# Fitting a helical minibinder to a bacterial phosphatase domain

The chemical problem at this site is to cover hydrophobic side chains on strands and loops while accommodating the polar groups around them, which give up water when buried. The target is a bacterial phosphotyrosine protein phosphatase I domain-containing protein, and the binder is a 67-residue, three-helix minibinder. All structures and outcomes here are computed predictions, not experimental measurements.

Target sequence: MSGKLKILFLCTGNSCRSQMAEGWAQHLKGKVIEPYSAGIIAHGLNPRAVAVMKETGIDISHHSSKDVGSVTDIHFDHVITVCSHAEQSCPVFPGKTQVTHVHFDDPPSLAKSAKSEEEALSHFRRVRDEIRIFIETLPVK

Starting binder: QFEEIEKYYKAVIKNAKSSEEFIINLALVFIQTLAELRENGRSSKEDKKIVKKYFKKYLKEYLKKQQ

Structure prediction before any mutation:
């Protein structure tokens, strides 16, 4: 329909980082990107992620946490992993799907050691803003 | 075709250096395999079910090892 690039933001749980990336991509790049997000095991949408995105004027409260098994009918032009430092050692596949790996810290994990709600949210805000900066570079040329 | 799919999953298991890398690579193999089938005109419900079966098999085996 649109000729937009279909981009999947992939993370392990699809509760925070990939959801924030989808929200930023829709808000900042919705004319050229059709964003999706998924995880390997859906853990539910993180309410702190919803809260910090709302602070920027972006409402992701209606997003669903999904596993990759639920997006089998979509042909993605680009898959962006948002939660791995590791050099990808995945076998090379023939095909046109581009894969990019970008690391962002895991806010739920960082929040486990927080002494207050404000400290917990600060981790979410930092990663939210780092993701925004990354999204502003898309689509990659 | 299905022998080739299982080969990719086995390579992910052999080469992964961390649990996060393994899980993400498994999902990438899944997505890329579906894309390859679609490009070759093999996007039937049965083909997708078989690819999903291998993905779930290796994910389940991995999660058991984490116990």
């Amino acid at each position: 329909m649109s000729g937009k690039l279909k981009i999947l933001f992939l993370c392990t749980g699809n509760s925070c980082r990939s959801q924030m990336a989808e929200g930023w991509a829709q808000h900042l790049k919705g004319k050229v990107i059709e964003p999706y997000s998924a995880g390997i095991i859906a853990h539910g949408l993180n309410p702190r992620a919803v809260a910090v995105m709302k602070e920027t004027g972006i409402d992701i409260s209606h997003h669903s946490s999904k596993d990759v098994g639920s997006v089998t009918d979509i042909h993605f032009d680009h898959v962006i992993t948002v939660c791995s430092h590791a050099e990808q050692s995945c076998p090379v596949f023939p095909g046109k799907t581009q894969v990019t790996h970008v690391h962002f810290d895991d806010p739920p994990s960082l929040a486990k050691s927080a002494k207050s709600e404000e400290e917990a949210l600060s981790h979410f805000r930092r990663v939210r803003d780092e993701i925004r900066i990354f999204i502003e570079t898309l689509p990659v040329k | 075709q299905f022998e080739e799919i299982e080969k990719y999953y086995k390579a992910v298991i052999k080469n992964a250096k961390s649990s996060e890398e393994f899980i993400i690579n498994l999902a990438l193999v899944f997505i890329q395999t579906l894309a390859e089938l679609r490009e070759n005109g093999r996007s039937s419900k049965e083909d997708k079910k078989i690819v999903k079966k291998y993905f779930k098999k290796y994910l389940k085996e991995y999660l058991k090892k984490q116990q």

Each design makes replacements in the running best, initially the starting binder. Replacements always refer to binder positions.

## Helix 2 and the target's strands

The p.Glu20Asn/p.Ile24Gly variant is predicted to bind worse than the starting binder. On helix 2, Glu20 originally rests against target Cys83 and Ser84, while Ile24 sits among target Leu10, Cys11, Thr12, Thr81 and Cys83. The variant cannot be placed reliably. Glycine removes hydrophobic bulk and tends to destabilize helices, but either replacement could be responsible.

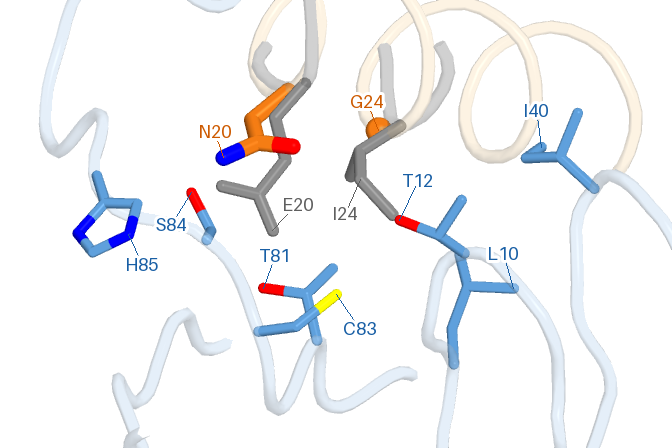
The p.Glu20Asn/p.Ile24Gly sites, with old side chains in gray, new ones in orange and target residues, including Leu10, Thr81 and Cys83, in blue. Here and below, any dashes link polar atoms that lie close in one sampled model; the text follows the consensus of the predictions, so the two can differ.

With p.Ile24Trp/p.Ala35Tyr in place, the binder is predicted to fall far short of the running best. Binder Ala35 only grazes target His75 and Thr97 beforehand, and no trustworthy pose emerges afterward. The large rings may crowd this face of helix 2, though their effects cannot be separated.

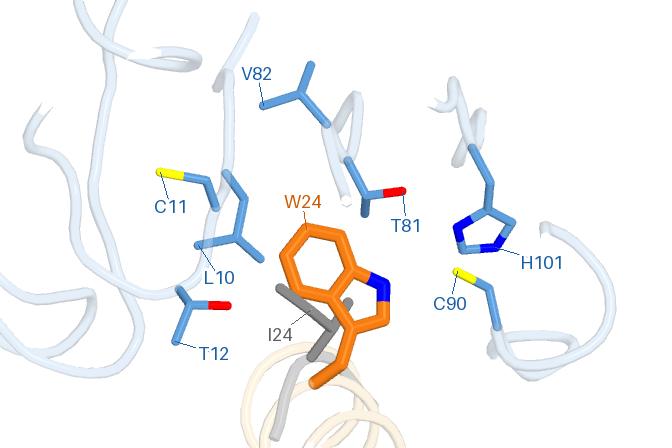
The p.Ile24Trp replacement with target Leu10, Cys11, Thr81 and His101.

For p.Ile23Arg/p.Lys52Ala, computed binding is about the same as the running best, so neither is kept. Binder Arg23 preserves isoleucine's contact with target Ile40 and adds target Thr12, plausibly through its aliphatic stem. On helix 3, Ala52 gives up lysine's contact with target Gly69.

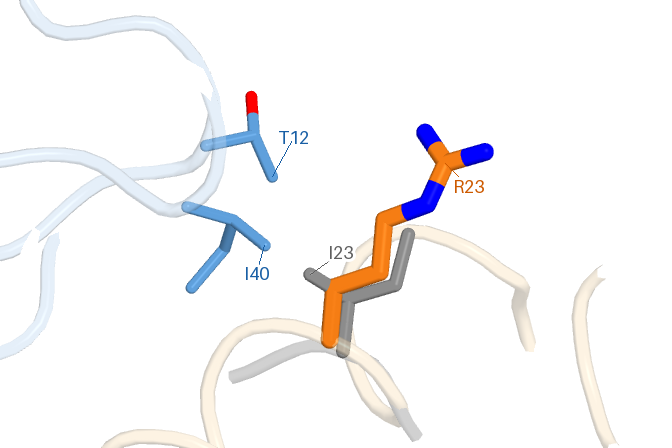
The p.Ile23Arg replacement with target Thr12 and Ile40.

Swap in p.Ile24Lys/p.Glu39Arg and the expected result is a weaker binder. Binder Glu39 starts out hydrogen-bonded to the backbone of target Lys96, and the variant has no dependable pose. Burying a charge at position 24 could be costly, as could bringing arginine near a target lysine.

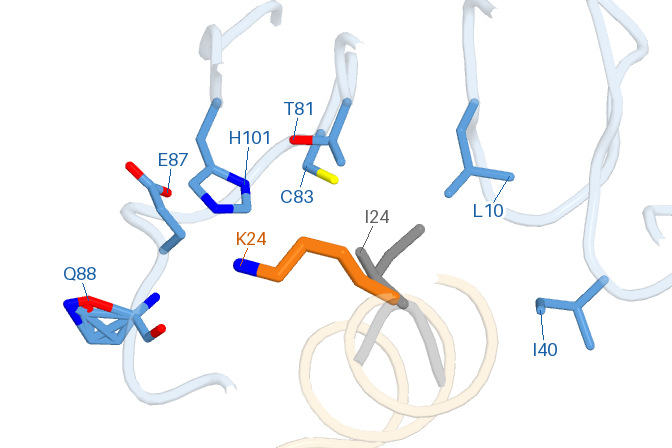
The p.Ile24Lys replacement with target Leu10, Ile40, Thr81 and Cys83.

The p.Gln32Leu variant is predicted to bind better and becomes the running best. Where glutamine on helix 2 meets only target Phe93, leucine also reaches target Thr97 and Val99. A nonpolar, helix-friendly side chain probably suits this largely hydrophobic patch better than an amide. Elsewhere, binder Glu20 gains a salt bridge to target Arg17.

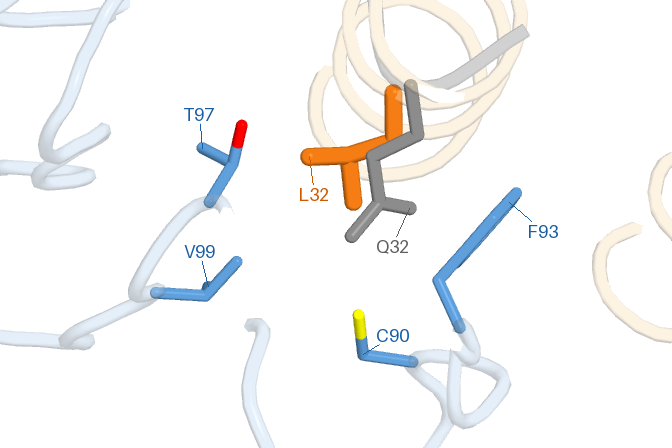
The p.Gln32Leu replacement with target Phe93, Thr97 and Val99.

## The flanking helices and the middle of helix 2

With p.Phe55Val in place, the modelled binder underperforms the running best. Phenylalanine reaches from helix 3 to target Ile40 and Val68, whereas valine makes no lasting contact. It is presumably too short to cover that hydrophobic surface.

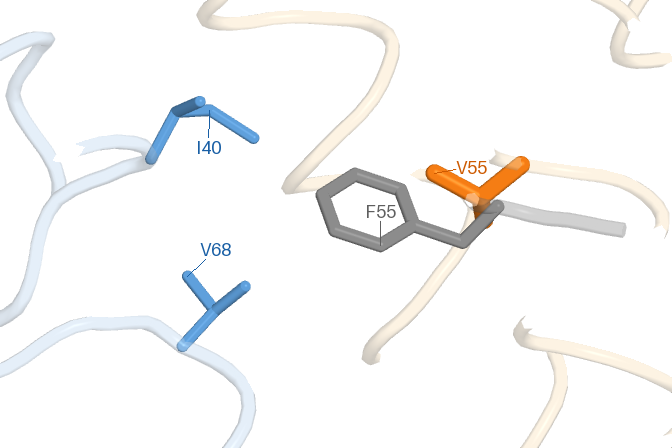
The p.Phe55Val replacement with target Ile40 and Val68.

As for p.Tyr8Val/p.Asn25Arg, predicted binding stays level and the running best stands. On helix 1, Val8 loses tyrosine's packing against target Pro91 and Phe93. Binder Asn25 hydrogen-bonds to target Ser89 and touches target Cys90, while arginine only skims that loop. The contacts do not explain why these losses are tolerated.

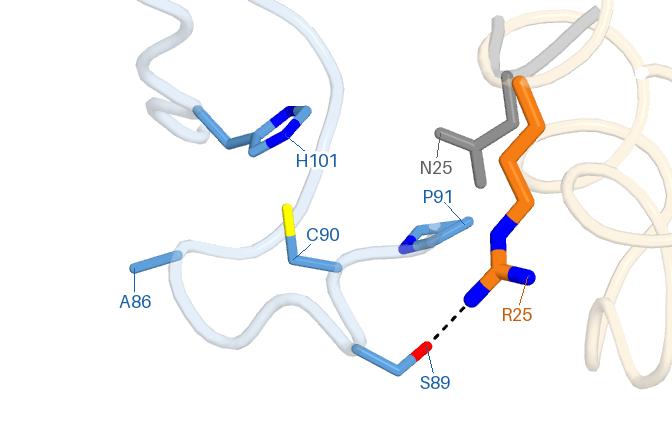
The p.Asn25Arg replacement with target Ser89, Cys90 and Pro91.

Swap in p.Leu28Ala and the binder is expected to bind much like the running best, which keeps leucine. This helix 2 residue lies against target Leu10, Val79, Thr81, Cys90 and Val99, while alanine merely brushes target Leu10 and Thr81. A well-surrounded side chain is not necessarily an essential one.

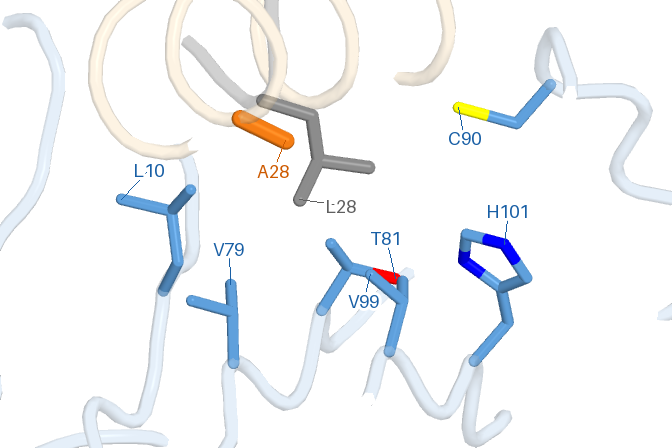
The p.Leu28Ala replacement with target Leu10, Val79, Thr81 and Val99.

The p.Tyr8Leu variant is predicted to bind about equally and is not carried forward. Leucine meets target Pro91 and Phe93 just as tyrosine does, so the ring seems dispensable in this background.

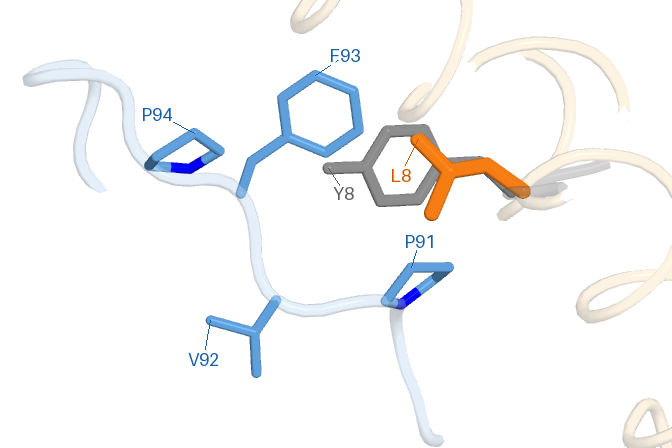
The p.Tyr8Leu replacement with target Pro91 and Phe93.

## Around target Ile40 and Val68 to His75

With p.Arg38Pro in place, computed binding falls below the running best. Late in helix 2, arginine hydrogen-bonds to the backbone of target Thr72 and leans on target His75. Proline does neither, and its missing backbone NH may also disturb the helix. The distant salt bridge from binder Glu20 to target Arg17 disappears too.

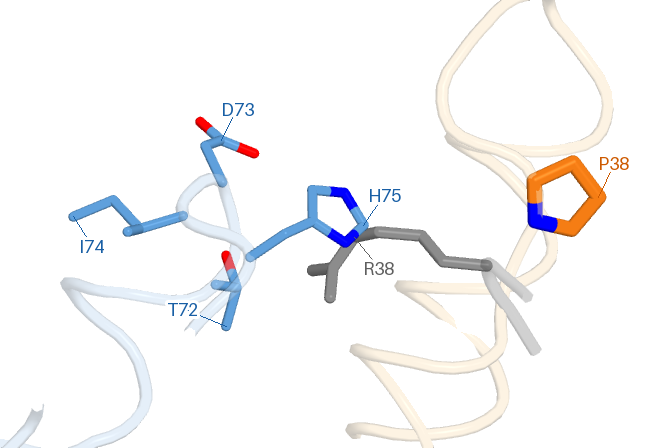
The p.Arg38Pro replacement with target Thr72, Asp73, Ile74 and His75.

For p.Ile23Phe/p.Leu59Phe, predicted affinity is about unchanged, and the pair is not kept. Both positions, on helices 2 and 3 respectively, touch target Ile40 before and after. The larger rings find no new partner, and position 23 loses target Thr12.

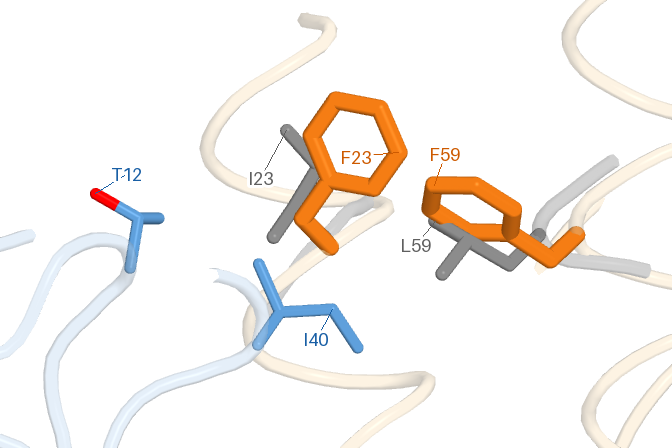
The p.Ile23Phe/p.Leu59Phe replacements with target Thr12 and Ile40.

Swap in p.Phe30Val/p.Glu39Tyr and the binder ends up weaker in the prediction. On helix 2, Phe30 covers target Val68, Gly69 and Thr72, while valine hardly reaches the last of these. Binder Tyr39 still touches target Lys96 but loses glutamate's hydrogen bond to that backbone, along with contacts to target His75 and Gly95. Either replacement could account for the decline.

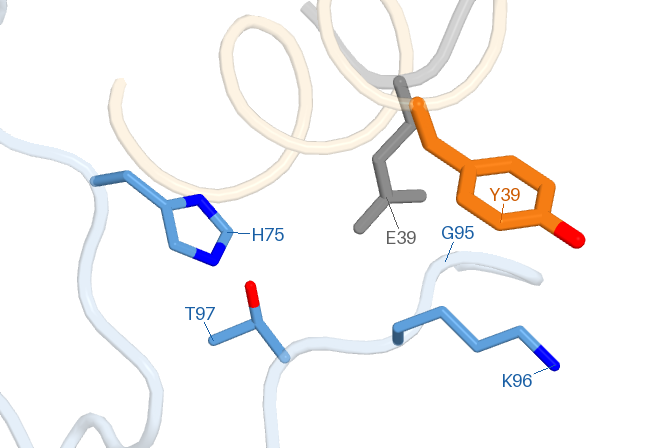
The p.Glu39Tyr replacement with target His75, Gly95 and Lys96.

The p.Phe30Ile/p.Phe55Val variant is predicted to bind far worse. Both binder rings originally meet target Val68. Afterward, isoleucine only grazes target Val68 and Thr72, and valine has no stable partner. The drop exceeds that of p.Phe55Val alone, suggesting that the ring at position 30 also contributes.

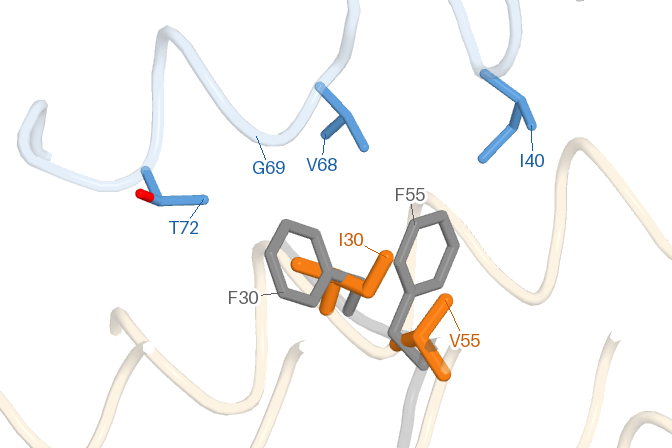
The p.Phe30Ile/p.Phe55Val replacements with target Ile40, Val68, Gly69 and Thr72.

## Along target Cys83 to Thr97

With p.Ile23Phe/p.Glu36Tyr in place, the binder is predicted to outperform the running best, and both replacements carry forward. On helix 2, Glu36 touches only target Pro94, whereas tyrosine spreads across target Phe93, Pro94 and Gly95. Binder Phe23 retains target Ile40. Aromatic rings often pack well against proline and exposed backbone, which offers a plausible explanation, but p.Glu36Tyr is not tested alone.

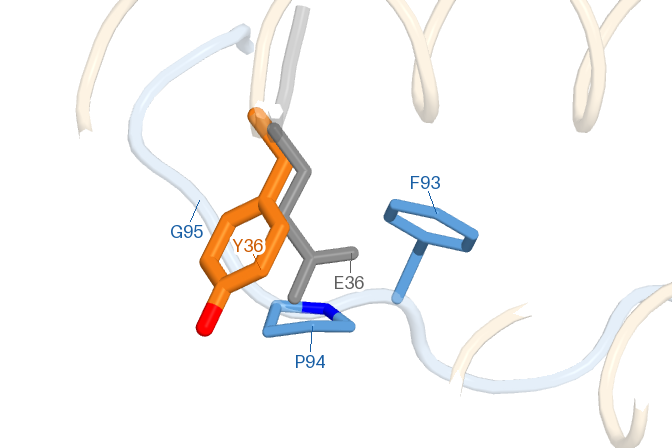
The p.Glu36Tyr replacement with target Phe93, Pro94 and Gly95.

As for p.Glu20Gln/p.Lys52Leu, modelled binding matches the running best, which stays unchanged. Binder position 20 trades packing against target Ser84 for a hydrogen bond to the backbone of target Cys83, and position 52 lets go of target Thr72. A new hydrogen bond may do little more than replace one to water.

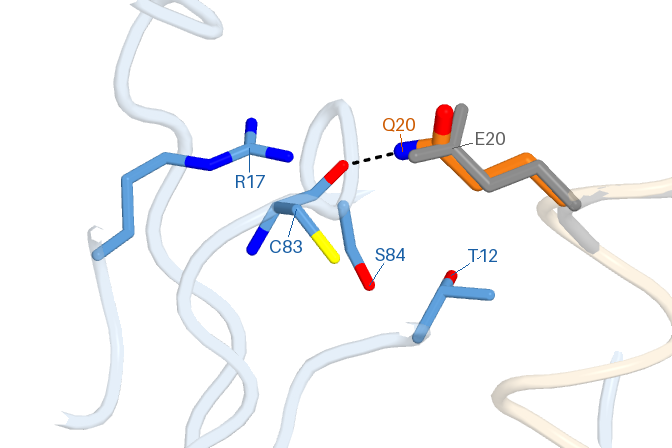
The p.Glu20Gln replacement with target Arg17, Cys83 and Ser84.

Swap in p.Leu32Pro/p.Tyr36Glu and the expected result is a much weaker binder. Binder Pro32 keeps target Phe93 but loses target Thr97 and Val99, and the restored glutamate scarcely meets target Pro94. Lost packing and a proline in mid-helix probably both hurt, in unknown shares.

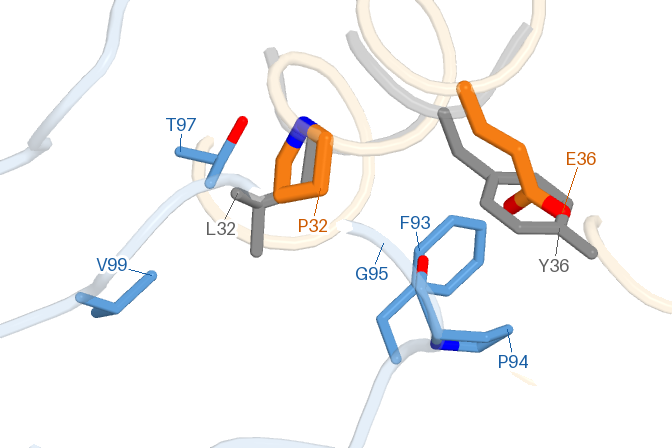
The p.Leu32Pro/p.Tyr36Glu replacements with target Phe93, Pro94, Thr97 and Val99.

The p.Val29Tyr/p.Thr33Ser variant is predicted to bind better and becomes the running best. Both original helix 2 residues make only glancing contact. Binder Tyr29 now hydrogen-bonds to the backbone of target Pro91, and both new residues settle against target Phe93. The pair seems to fit the loop more closely, though neither can take sole credit.

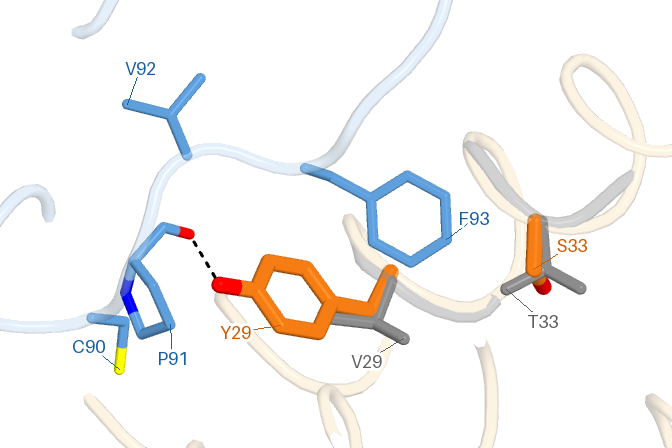
The p.Val29Tyr/p.Thr33Ser replacements with target Pro91 and Phe93.

With p.Tyr8Phe in place, the binder is predicted to underperform the running best, so tyrosine stays. Either ring touches target Pro91, Phe93 and Pro94. Elsewhere, binder Asn15 loses target Cys90 and binder Tyr36 loses target Gly95. The contacts at position 8 do not explain the result, and since valine and leucine are tolerated in an earlier background, a general need for the hydroxyl does not follow.

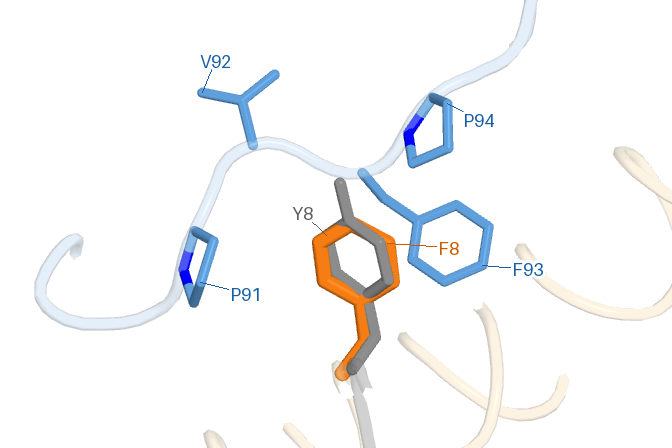
The p.Tyr8Phe replacement with target Pro91, Phe93 and Pro94.

## The whole interface

The overall best carries p.Ile23Phe/p.Val29Tyr/p.Gln32Leu/p.Thr33Ser/p.Glu36Tyr. It is predicted to bind far better than the starting binder, with a confidently modelled interface.

Final binder: QFEEIEKYYKAVIKNAKSSEEFFINLALYFILSLAYLRENGRSSKEDKKIVKKYFKKYLKEYLKKQQ

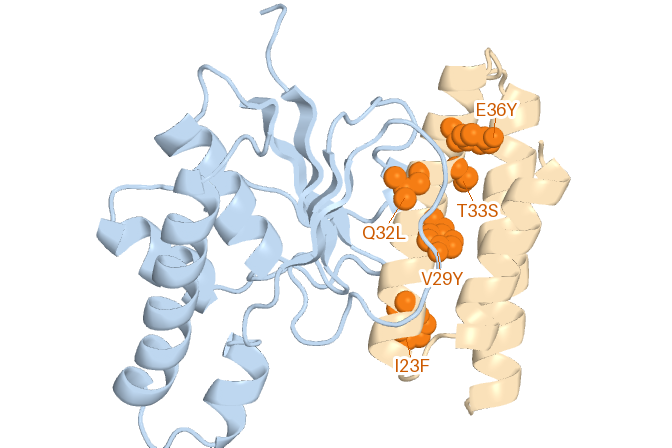
The final complex, with the target in pale blue, the binder in pale orange and side chains that differ from the start as orange spheres.

The predictions favor a binder whose helix 2 closely covers the target loop around Phe93. The cleanest evidence supports leucine at binder position 32. Tyrosines at 29 and 36 add packing along that loop, although they arrive together with Ser33 and Phe23, respectively. Over target Val68, the predictions favor phenylalanine at binder positions 30 and 55.

They also support keeping binder Ile24 against the target's strands, and binder Arg38 and Glu39 for hydrogen bonds to its backbone, though that evidence comes from paired replacements or proline. Binder positions 23, 28 and 52 appear more forgiving, while position 8 may depend on its surroundings. The choices to avoid are proline in helix 2, smaller beta-branched residues at 30 and 55, and probably glycine, tryptophan or lysine at 24.